A tryptophan in a loop between two strands is the most distinctive residue of this site on the target, a DUF2147 domain-containing protein from Bacteroidota. The binder is an antibody Fv, numbered sequentially along each chain. All structures and binding outcomes here are computed rather than measured.

Target: MKIAFAFCILFLSLTMHAQESLTGVWNMGQDNTKIKITEGKGIYEGRIASSDNADVKIGNLILKEVKLVDGKWKGKMYAPKKQEWFDAILKVEGKQLLVTVKSGWASQTLKWSKE

Starting design: VH: EVQLVESGGGLIQPGGSLRLSCVVSGFTISDADVSWIRQAPGKGLEWVSVIWYDGDTYYADSVKGRFTISRDSSQNTLYLQMNSLRAEDTAVYYCARHTSNSDAWGQGTLVTVSS VL: DIQMTQSPSPLSASVGDRVTITCQASQDDGILVNWYQQKPGKAPKLLIHDTDDLAAGVPSRFSGSGSGTDFTFTISSLQPEDIATYYCQQGNVSGMTFGGGTKVEIK

Predicted structure:
């Protein structure tokens, strides 16, 4: 029973990780800034949920128009320093969300942690 | 309808200076991300410099401190000022415009640095 | 700086052959790889962007794949007009790096 119970917990844990969606709260790392990703009709948005930086505006839209396109999560991410939206590709890898921001040939990948 | 035309190449001695021009049409230079990319005879492609739409500039290590990228929005023209030229700077120099799913290149201008 | 190592170079194949070119990055920084075609005496042309997406107007016989440090460019059925040198490329806001190129020739 204890071994079988532990095996059931392991299966649930693996199943939960394998089925994790974009939704939830993700930590950007810097300033303990947390992004809440929500879904409506297959479209995902991300908004600042909290931050240790007082200059960060809670509720600001950071991810928009995120949807599944040819097996990839594609959308836009806001870059506050540039005051612009850039194309983004999102990928869930275990407890991390990889957010690749791109402009032309240039890209940068950010790693956000599941909360 | 997008066109880029390089000019200003030629034969120069080591230590000399040249300014390359790239006149563009079909888009506004100040709204675009544009690069200089070079190719030595019989060799591969080497990125030289970029000016981003917001005016930020970056350079390959091999040219830092010697080359300056700039643009003139009133003439719709990209420039590359090349100082302290060396034999290894001998190449065809291309200007290129980058977008997320396409590119446009000029035909190139040859710079030969030789004694 | 991330270095990109292409192989093979050169490559000879027959019309109709499947052609595969590989590109290996020196680091895995979560990069995206673009692929360019350059015909003799011409400027390069973008074929594949973001590792596996076709650029506008590019025929579907061209494809890309890969992740981490290993990236692959494929021509599913080589055509005579595909004779060219192919380059992989990656970059970030501060610069880009090309692979050394693969010259594709017809046997």
């Amino acid at each position: 029973m204890k071994i079988a119970f532990a095996f059931c917990i392991l299966f649930l844990s693996l199943t939960m990780h394998a089925q994790e969606s974009l939704t939830g709260v993700w930590n950007m790392g810097q300033d303990n800034t947390k992004i809440k990703i929500t879904e409506g009709k297959g479209i995902y948005e991300g908004r600042i949920a909290s931050s240790d930086n007082a200059d960060v505006k809670i509720g600001n839209l950071i991810l928009k128009e995120v949807k599944l396109v040819d097996g990839k999560w594609k959308g836009k991410m806001y870059a506050p320093k540039k005051q612009e939206w850039f194309d983004a590709i999102l990928k869930v890898e275990g407890k991390q969300l990889l957010v690749t921001v791109k402009s032309g040939w240039a890209s940068q990948t950010l790693k956000w942690s599941k909360e | 309808e997008v066109q880029l035309v390089e000019s200003g190449g030629g034969l120069i001695q080591p230590g000399g200076s040249l300014r390359l021009s790239c006149v563009v049409s079909g888009f506004t230079i100040s709204d675009a991300d544009v690069s200089w990319i070079r190719q030595a005879p019989g060799k591969g492609l080497e990125w030289v410099s970029v000016i981003w739409y917001d005016g930020d500039t970056y350079y390959a290590d091999s040219v830092k401190g010697r080359f300056t990228i700039s643009r003139d929005s009133s003439q719709n023209t990209l420039y590359l000022q090349m100082n302290s030229l060396r034999a290894e700077d001998t190449a065809v120099y291309y200007c290129a415009r980058h977008t997320s799913n396409s590119d446009a290149w000029g035909q190139g201008t040859l710079v030969t640095v030789s004694s | 700086d991330i270095q990109m190592t292409q192989s093979p170079s050169p490559l000879s194949a027959s019309v109709g052959d499947r052609v595969t070119i590989t590109c290996q990055a020196s680091q895995d920084d979560g990069i995206l790889v673009n692929w360019y075609q350059q015909k003799p005496g011409k400027a390069p042309k973008l074929l594949i962007h973001d590792t596996d997406d076709l650029a506008a107007g590019v025929p579907s016989r061209f494809s890309g794949s890969g992740s981490g440090t290993d990236f692959t460019f494929t021509i599913s059925s080589l055509q005579p007009e595909d004779i060219a040198t192919y380059y992989c490329q990656q970059g970030n806001v501060s610069g880009m790096t090309f692979g050394g190129g693969t010259k594709v020739e017809i046997k």

Binder residues are marked heavy-chain or light-chain, and all others are the target's. Each trial is compared with the incumbent, the best design so far.

Trial 1 makes light-chain M96K in CDR-L3, where methionine rests against that tryptophan, Trp105. The variant is predicted to bind far worse. No reliable pose emerges, perhaps because lysine brings a charge into a nonpolar contact.

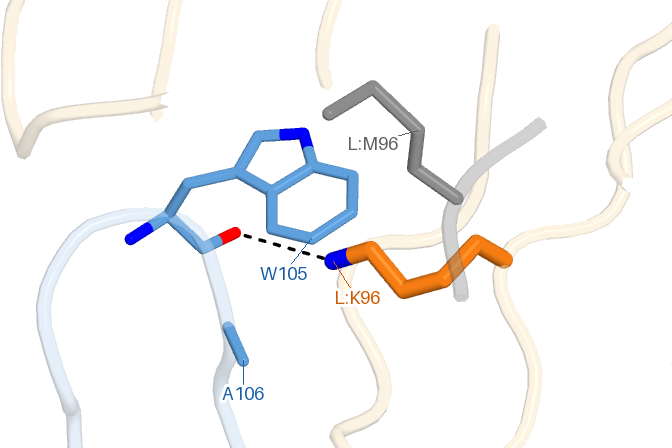
Light-chain M96K is shown beside Trp105 and Ala106, with the old side chain gray, the new one orange and target residues blue. These views use one predicted model apiece and draw its polar contacts as dashes; the text goes by what most predictions agree on, which may be fewer bonds.

Trial 2 tests heavy-chain S35H in CDR-H1, where serine only grazes Trp105. Predicted binding is worse. Histidine does pack against Trp105, so the contacts leave the loss unexplained, though the ring may crowd its neighbors.

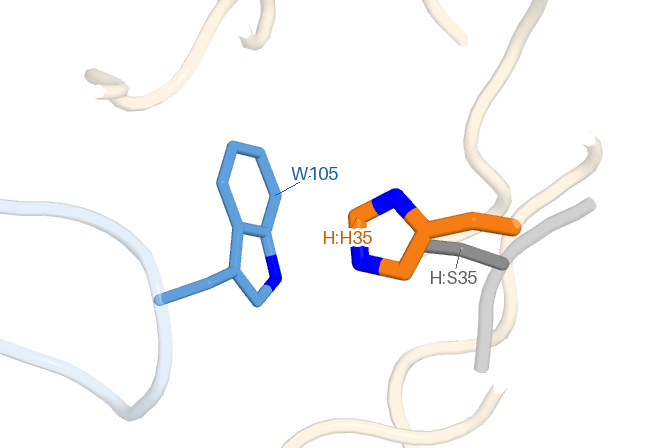
Heavy-chain S35H is shown with target Trp105.

Trial 3 pairs heavy-chain S35N, at the same serine, with light-chain G91A in CDR-L3, where glycine forms a backbone-to-backbone hydrogen bond with Ser107. Predicted binding is about the same, and the incumbent stays. Asparagine still only brushes Trp105, while alanine keeps the bond and packs against Trp105 and Ala106. The pose shifts, and gains and losses elsewhere may cancel.

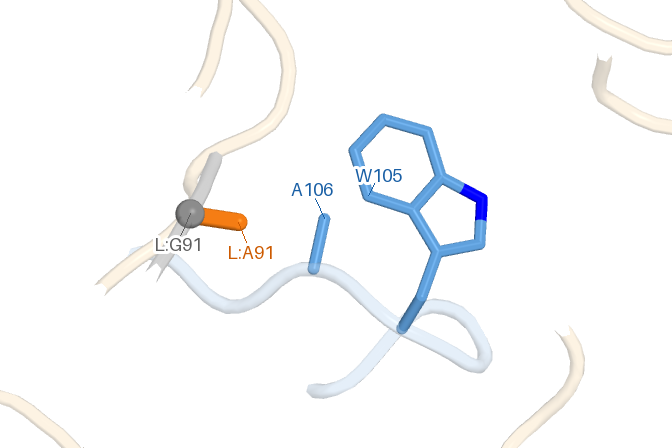
Light-chain G91A is shown with target Trp105 and Ala106.

Trial 4 combines heavy-chain S100N in CDR-H3 with light-chain D53E in CDR-L2. The serine lightly contacts Asp87, Lys102 and Gly104, and the aspartate forms a salt bridge with Lys74. The pair is predicted to bind better and becomes the incumbent. Asparagine hydrogen-bonds to Asp87 and the Gly104 backbone, while glutamate bridges both Lys72 and Lys74. Extra reach plausibly helps at both positions, but their contributions cannot be separated.

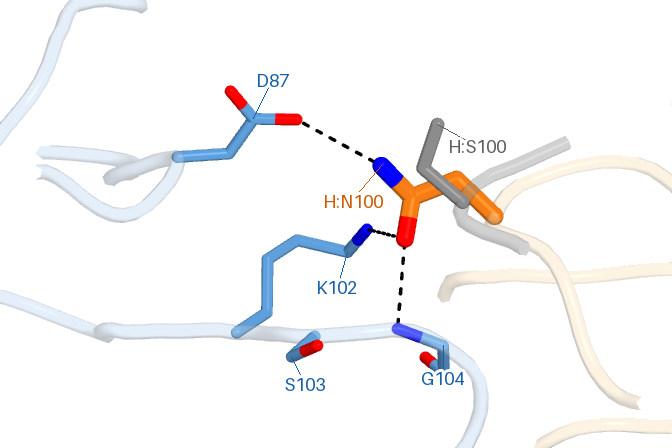
Heavy-chain S100N is shown with target Asp87, Lys102, Ser103 and Gly104.

Trial 5 makes light-chain V93F in CDR-L3, where valine scarcely reaches Ala106. Predicted binding improves, and the substitution is kept. Phenylalanine lies against Phe86, Val101, Lys102, Ser103 and Ala106. Covering this surface probably outweighs the accompanying loss of contact between heavy-chain Tyr53 and Glu84.

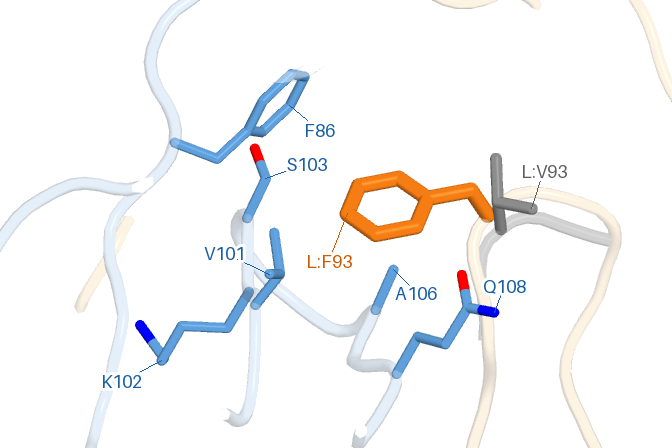
Light-chain V93F is shown with target Phe86, Val101, Lys102, Ser103, Ala106 and Gln108.

Trial 6 tries light-chain L32A in CDR-L1, where leucine packs against Thr100 and Ser107. This design is predicted to bind far worse. Alanine retains only a faint contact with Ser107, likely leaving a gap over the target's strands.

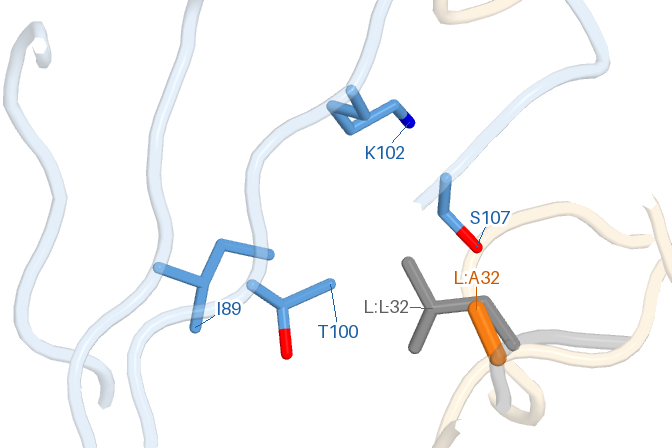
Light-chain L32A is shown with target Ile89, Thr100, Lys102 and Ser107.

Trial 7 returns to the methionine against Trp105 with light-chain M96V. Predicted binding is essentially unchanged, so methionine stays. Valine also packs against Trp105. Together with the lysine result, this suggests that nonpolar character matters more here than exact shape.

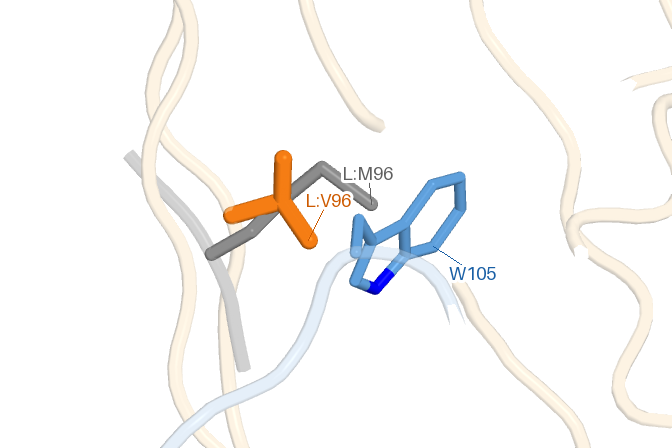
Light-chain M96V is shown with target Trp105.

Trial 8 makes light-chain L32W, replacing the leucine that covers Thr100 and Ser107. The prediction is for much worse binding. No trustworthy pose is found, and the double ring may simply be too bulky for this space.

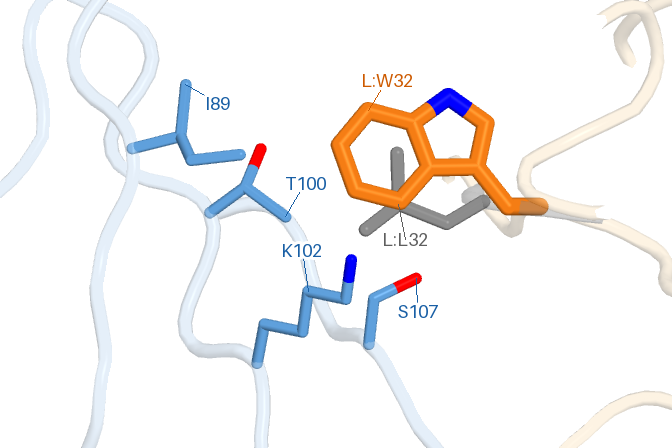
Light-chain L32W is shown with target Ile89, Thr100, Lys102 and Ser107.

Trial 9 joins heavy-chain Y53Q in CDR-H2 with light-chain G91N. The tyrosine now only skims Glu84, and the glycine holds its backbone bond to Ser107. Together they are predicted to bind far worse. Glutamine makes no lasting contact, and light-chain Phe93 leaves Phe86. Asparagine keeps the backbone bond, packs against Trp105 and Ala106, and adds hydrogen bonds to Ser107 and the Trp105 backbone. Either substitution could be responsible, and extra hydrogen bonds evidently guarantee nothing.

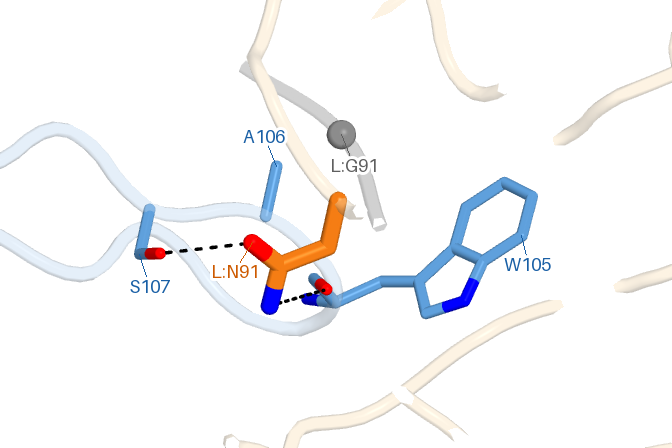
Light-chain G91N is shown with target Trp105, Ala106 and Ser107.

Trial 10 tests heavy-chain N100R, at an asparagine that in the current model only grazes Asp87 and Gly104. The variant is predicted to bind worse. Arginine forms a salt bridge with Asp87, so the contacts do not explain the decline, though a positive charge may sit poorly near Lys102.

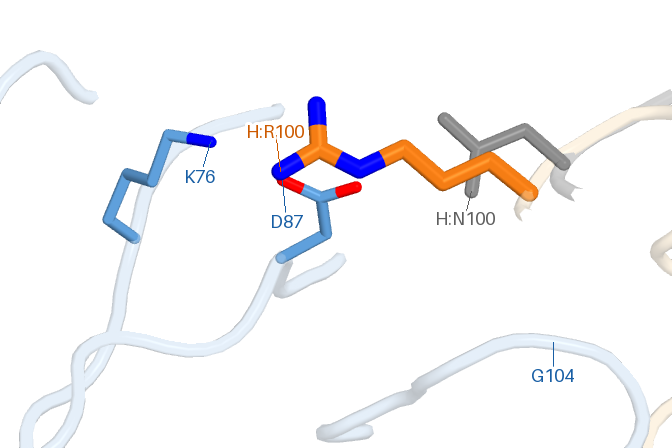
Heavy-chain N100R is shown with target Lys76, Asp87 and Gly104.

Trial 11 makes heavy-chain D56N in CDR-H2, where aspartate forms a salt bridge with Lys82. Predicted binding holds level, and the incumbent stands. Asparagine hardly contacts Lys82, but heavy-chain Tyr53 regains Glu84. That may compensate, or heavy-chain Asp54, which also pairs with Lys82, may suffice.

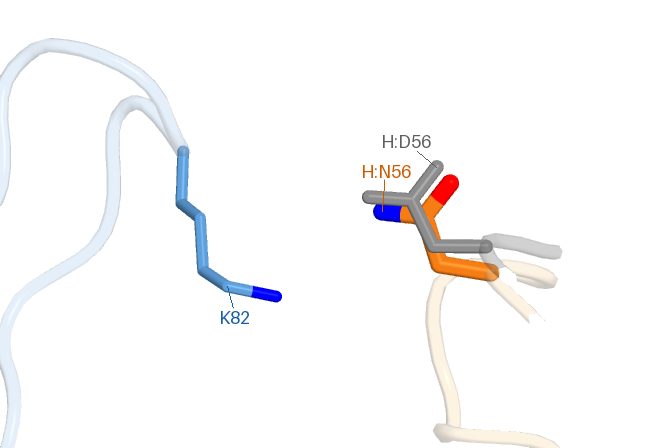
Heavy-chain D56N is shown with target Lys82.

Trial 12 tries heavy-chain H98M in CDR-H3, where histidine both packs against and hydrogen-bonds to Trp105. Predicted binding hardly moves, so histidine remains. Methionine keeps the packing without the bond, and nearby contacts rearrange, suggesting that this hydrogen bond is dispensable.

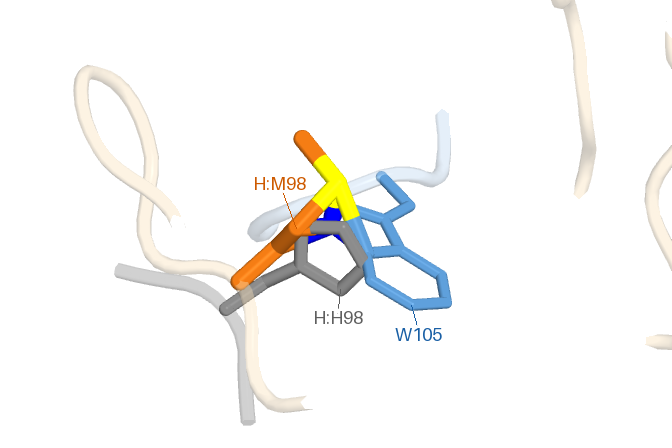
Heavy-chain H98M is shown with target Trp105.

Trial 13 makes heavy-chain W52S in CDR-H2, where tryptophan presses against Trp105 and Ala106. The result is predicted to bind better and becomes the incumbent. Serine only brushes Trp105, but heavy-chain Asp33 now packs against that residue and hydrogen-bonds to its backbone, while heavy-chain Tyr53 bonds to Glu84. Although some other contacts are lost, removing bulk probably lets the target loop settle more favorably.

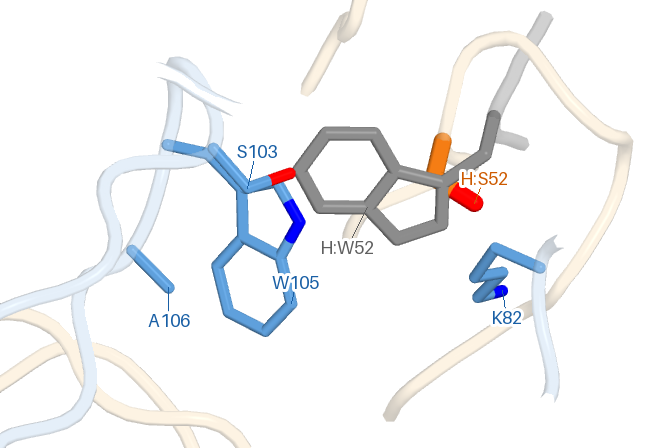
Heavy-chain W52S is shown with target Lys82, Ser103, Trp105 and Ala106.

Trial 14 pairs heavy-chain N100E with light-chain G91A. Here the asparagine bonds to Asp87 and the Gly104 backbone and packs against Lys102, while the glycine bonds to Ser107. Predicted binding is comparable, and neither is kept. Glutamate stays against Lys102 but loses both hydrogen bonds and puts a like charge near Asp87. Alanine again adds packing against Trp105 and Ala106, which may offset that cost.

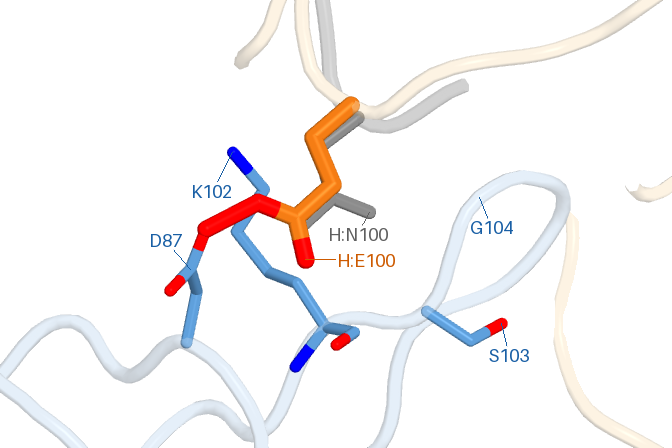
Heavy-chain N100E is shown with target Asp87, Lys102, Ser103 and Gly104.

Trial 15 combines heavy-chain H98L with light-chain G95I in CDR-L3. The histidine packs against Trp105, which the glycine only skirts. The combination is predicted to bind far worse. Neither new side chain packs well against Trp105, which also loses its backbone bond to heavy-chain Asp33 and its packing with heavy-chain Tyr58 and light-chain Phe93. The pocket seems disrupted, though neither substitution can be singled out.

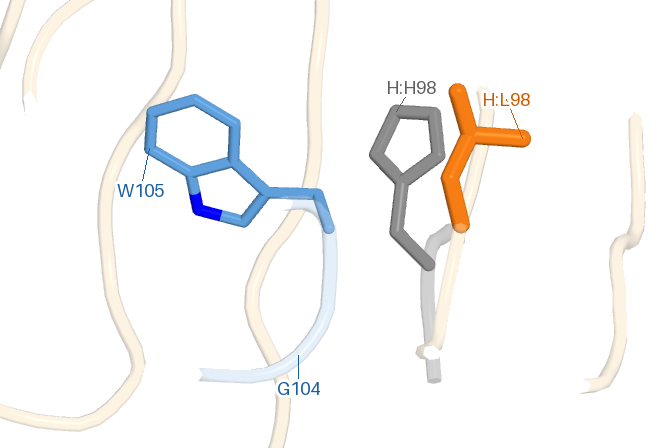
Heavy-chain H98L is shown with target Gly104 and Trp105.

Trial 16 makes light-chain G91W, at the glycine bonded to Ser107. Predicted binding falls sharply. The new ring packs against Gly104, Trp105 and Ala106, but the backbone bond disappears, probably because the bulk holds the two backbones apart.

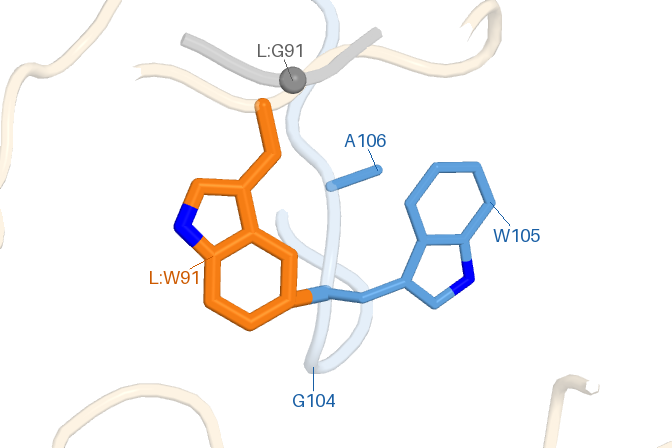
Light-chain G91W is shown with target Gly104, Trp105 and Ala106.

Trial 17 joins light-chain L32Y and G91A. The leucine now packs against Thr100 alone, and the glycine bonds to Ser107. This pair is predicted to bind better and is kept. Tyrosine covers both Ile89 and Thr100, while alanine preserves the bond and packs against Trp105 and Ala106, as light-chain Met96 loses its packing on Trp105. Earlier pairs containing G91A were neutral, which hints at a role for tyrosine, but neither substitution is tested alone.

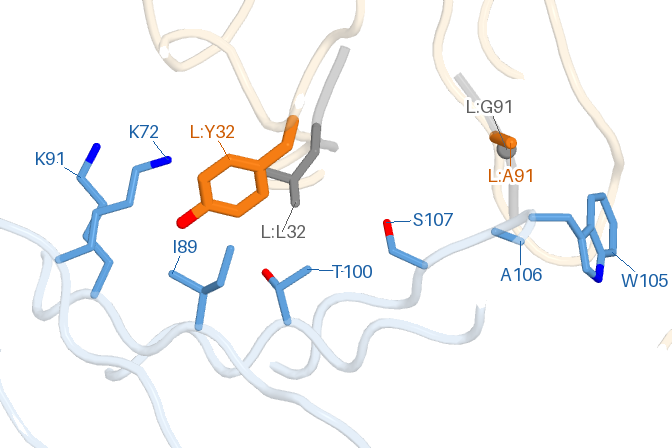
Light-chain L32Y and G91A are shown with target residues including Ile89, Thr100, Trp105, Ala106 and Ser107.

This is the best design overall, predicted to bind far better than the start, with a confidently modelled interface. It carries heavy-chain W52S and S100N and light-chain L32Y, D53E, G91A and V93F.

Final design: VH: EVQLVESGGGLIQPGGSLRLSCVVSGFTISDADVSWIRQAPGKGLEWVSVISYDGDTYYADSVKGRFTISRDSSQNTLYLQMNSLRAEDTAVYYCARHTNNSDAWGQGTLVTVSS VL: DIQMTQSPSPLSASVGDRVTITCQASQDDGIYVNWYQQKPGKAPKLLIHDTDELAAGVPSRFSGSGSGTDFTFTISSLQPEDIATYYCQQANFSGMTFGGGTKVEIK

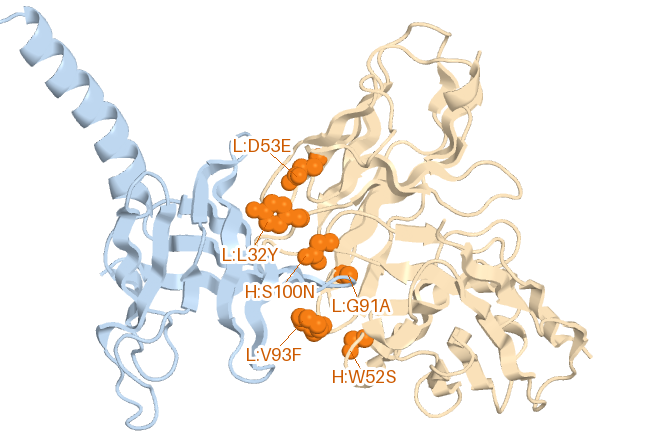
The final complex is shown with the target pale blue, the binder pale orange and side chains that differ from the start as orange spheres.

The predictions favor a snug, uncrowded pocket for target Trp105, lined by heavy-chain Trp47, Val50, Tyr58 and His98, with heavy-chain Asp33 bonding to its backbone. Serine is preferred to tryptophan at heavy-chain 52, and phenylalanine to valine at light-chain 93. Along the strands, they favor a small residue at light-chain 91 that preserves the backbone bond to Ser107, and leucine or tyrosine at light-chain 32 over Thr100.

Around this core, the favored design meets Lys72, Lys74 and Lys102 with acidic CDR-L2 residues, Lys82 with a CDR-H2 aspartate, and Asp87 with a neutral asparagine at heavy-chain 100. The predictions argue against lysine at light-chain 96, tryptophan at light-chain 32 or 91, alanine at light-chain 32, histidine at heavy-chain 35 and arginine at heavy-chain 100.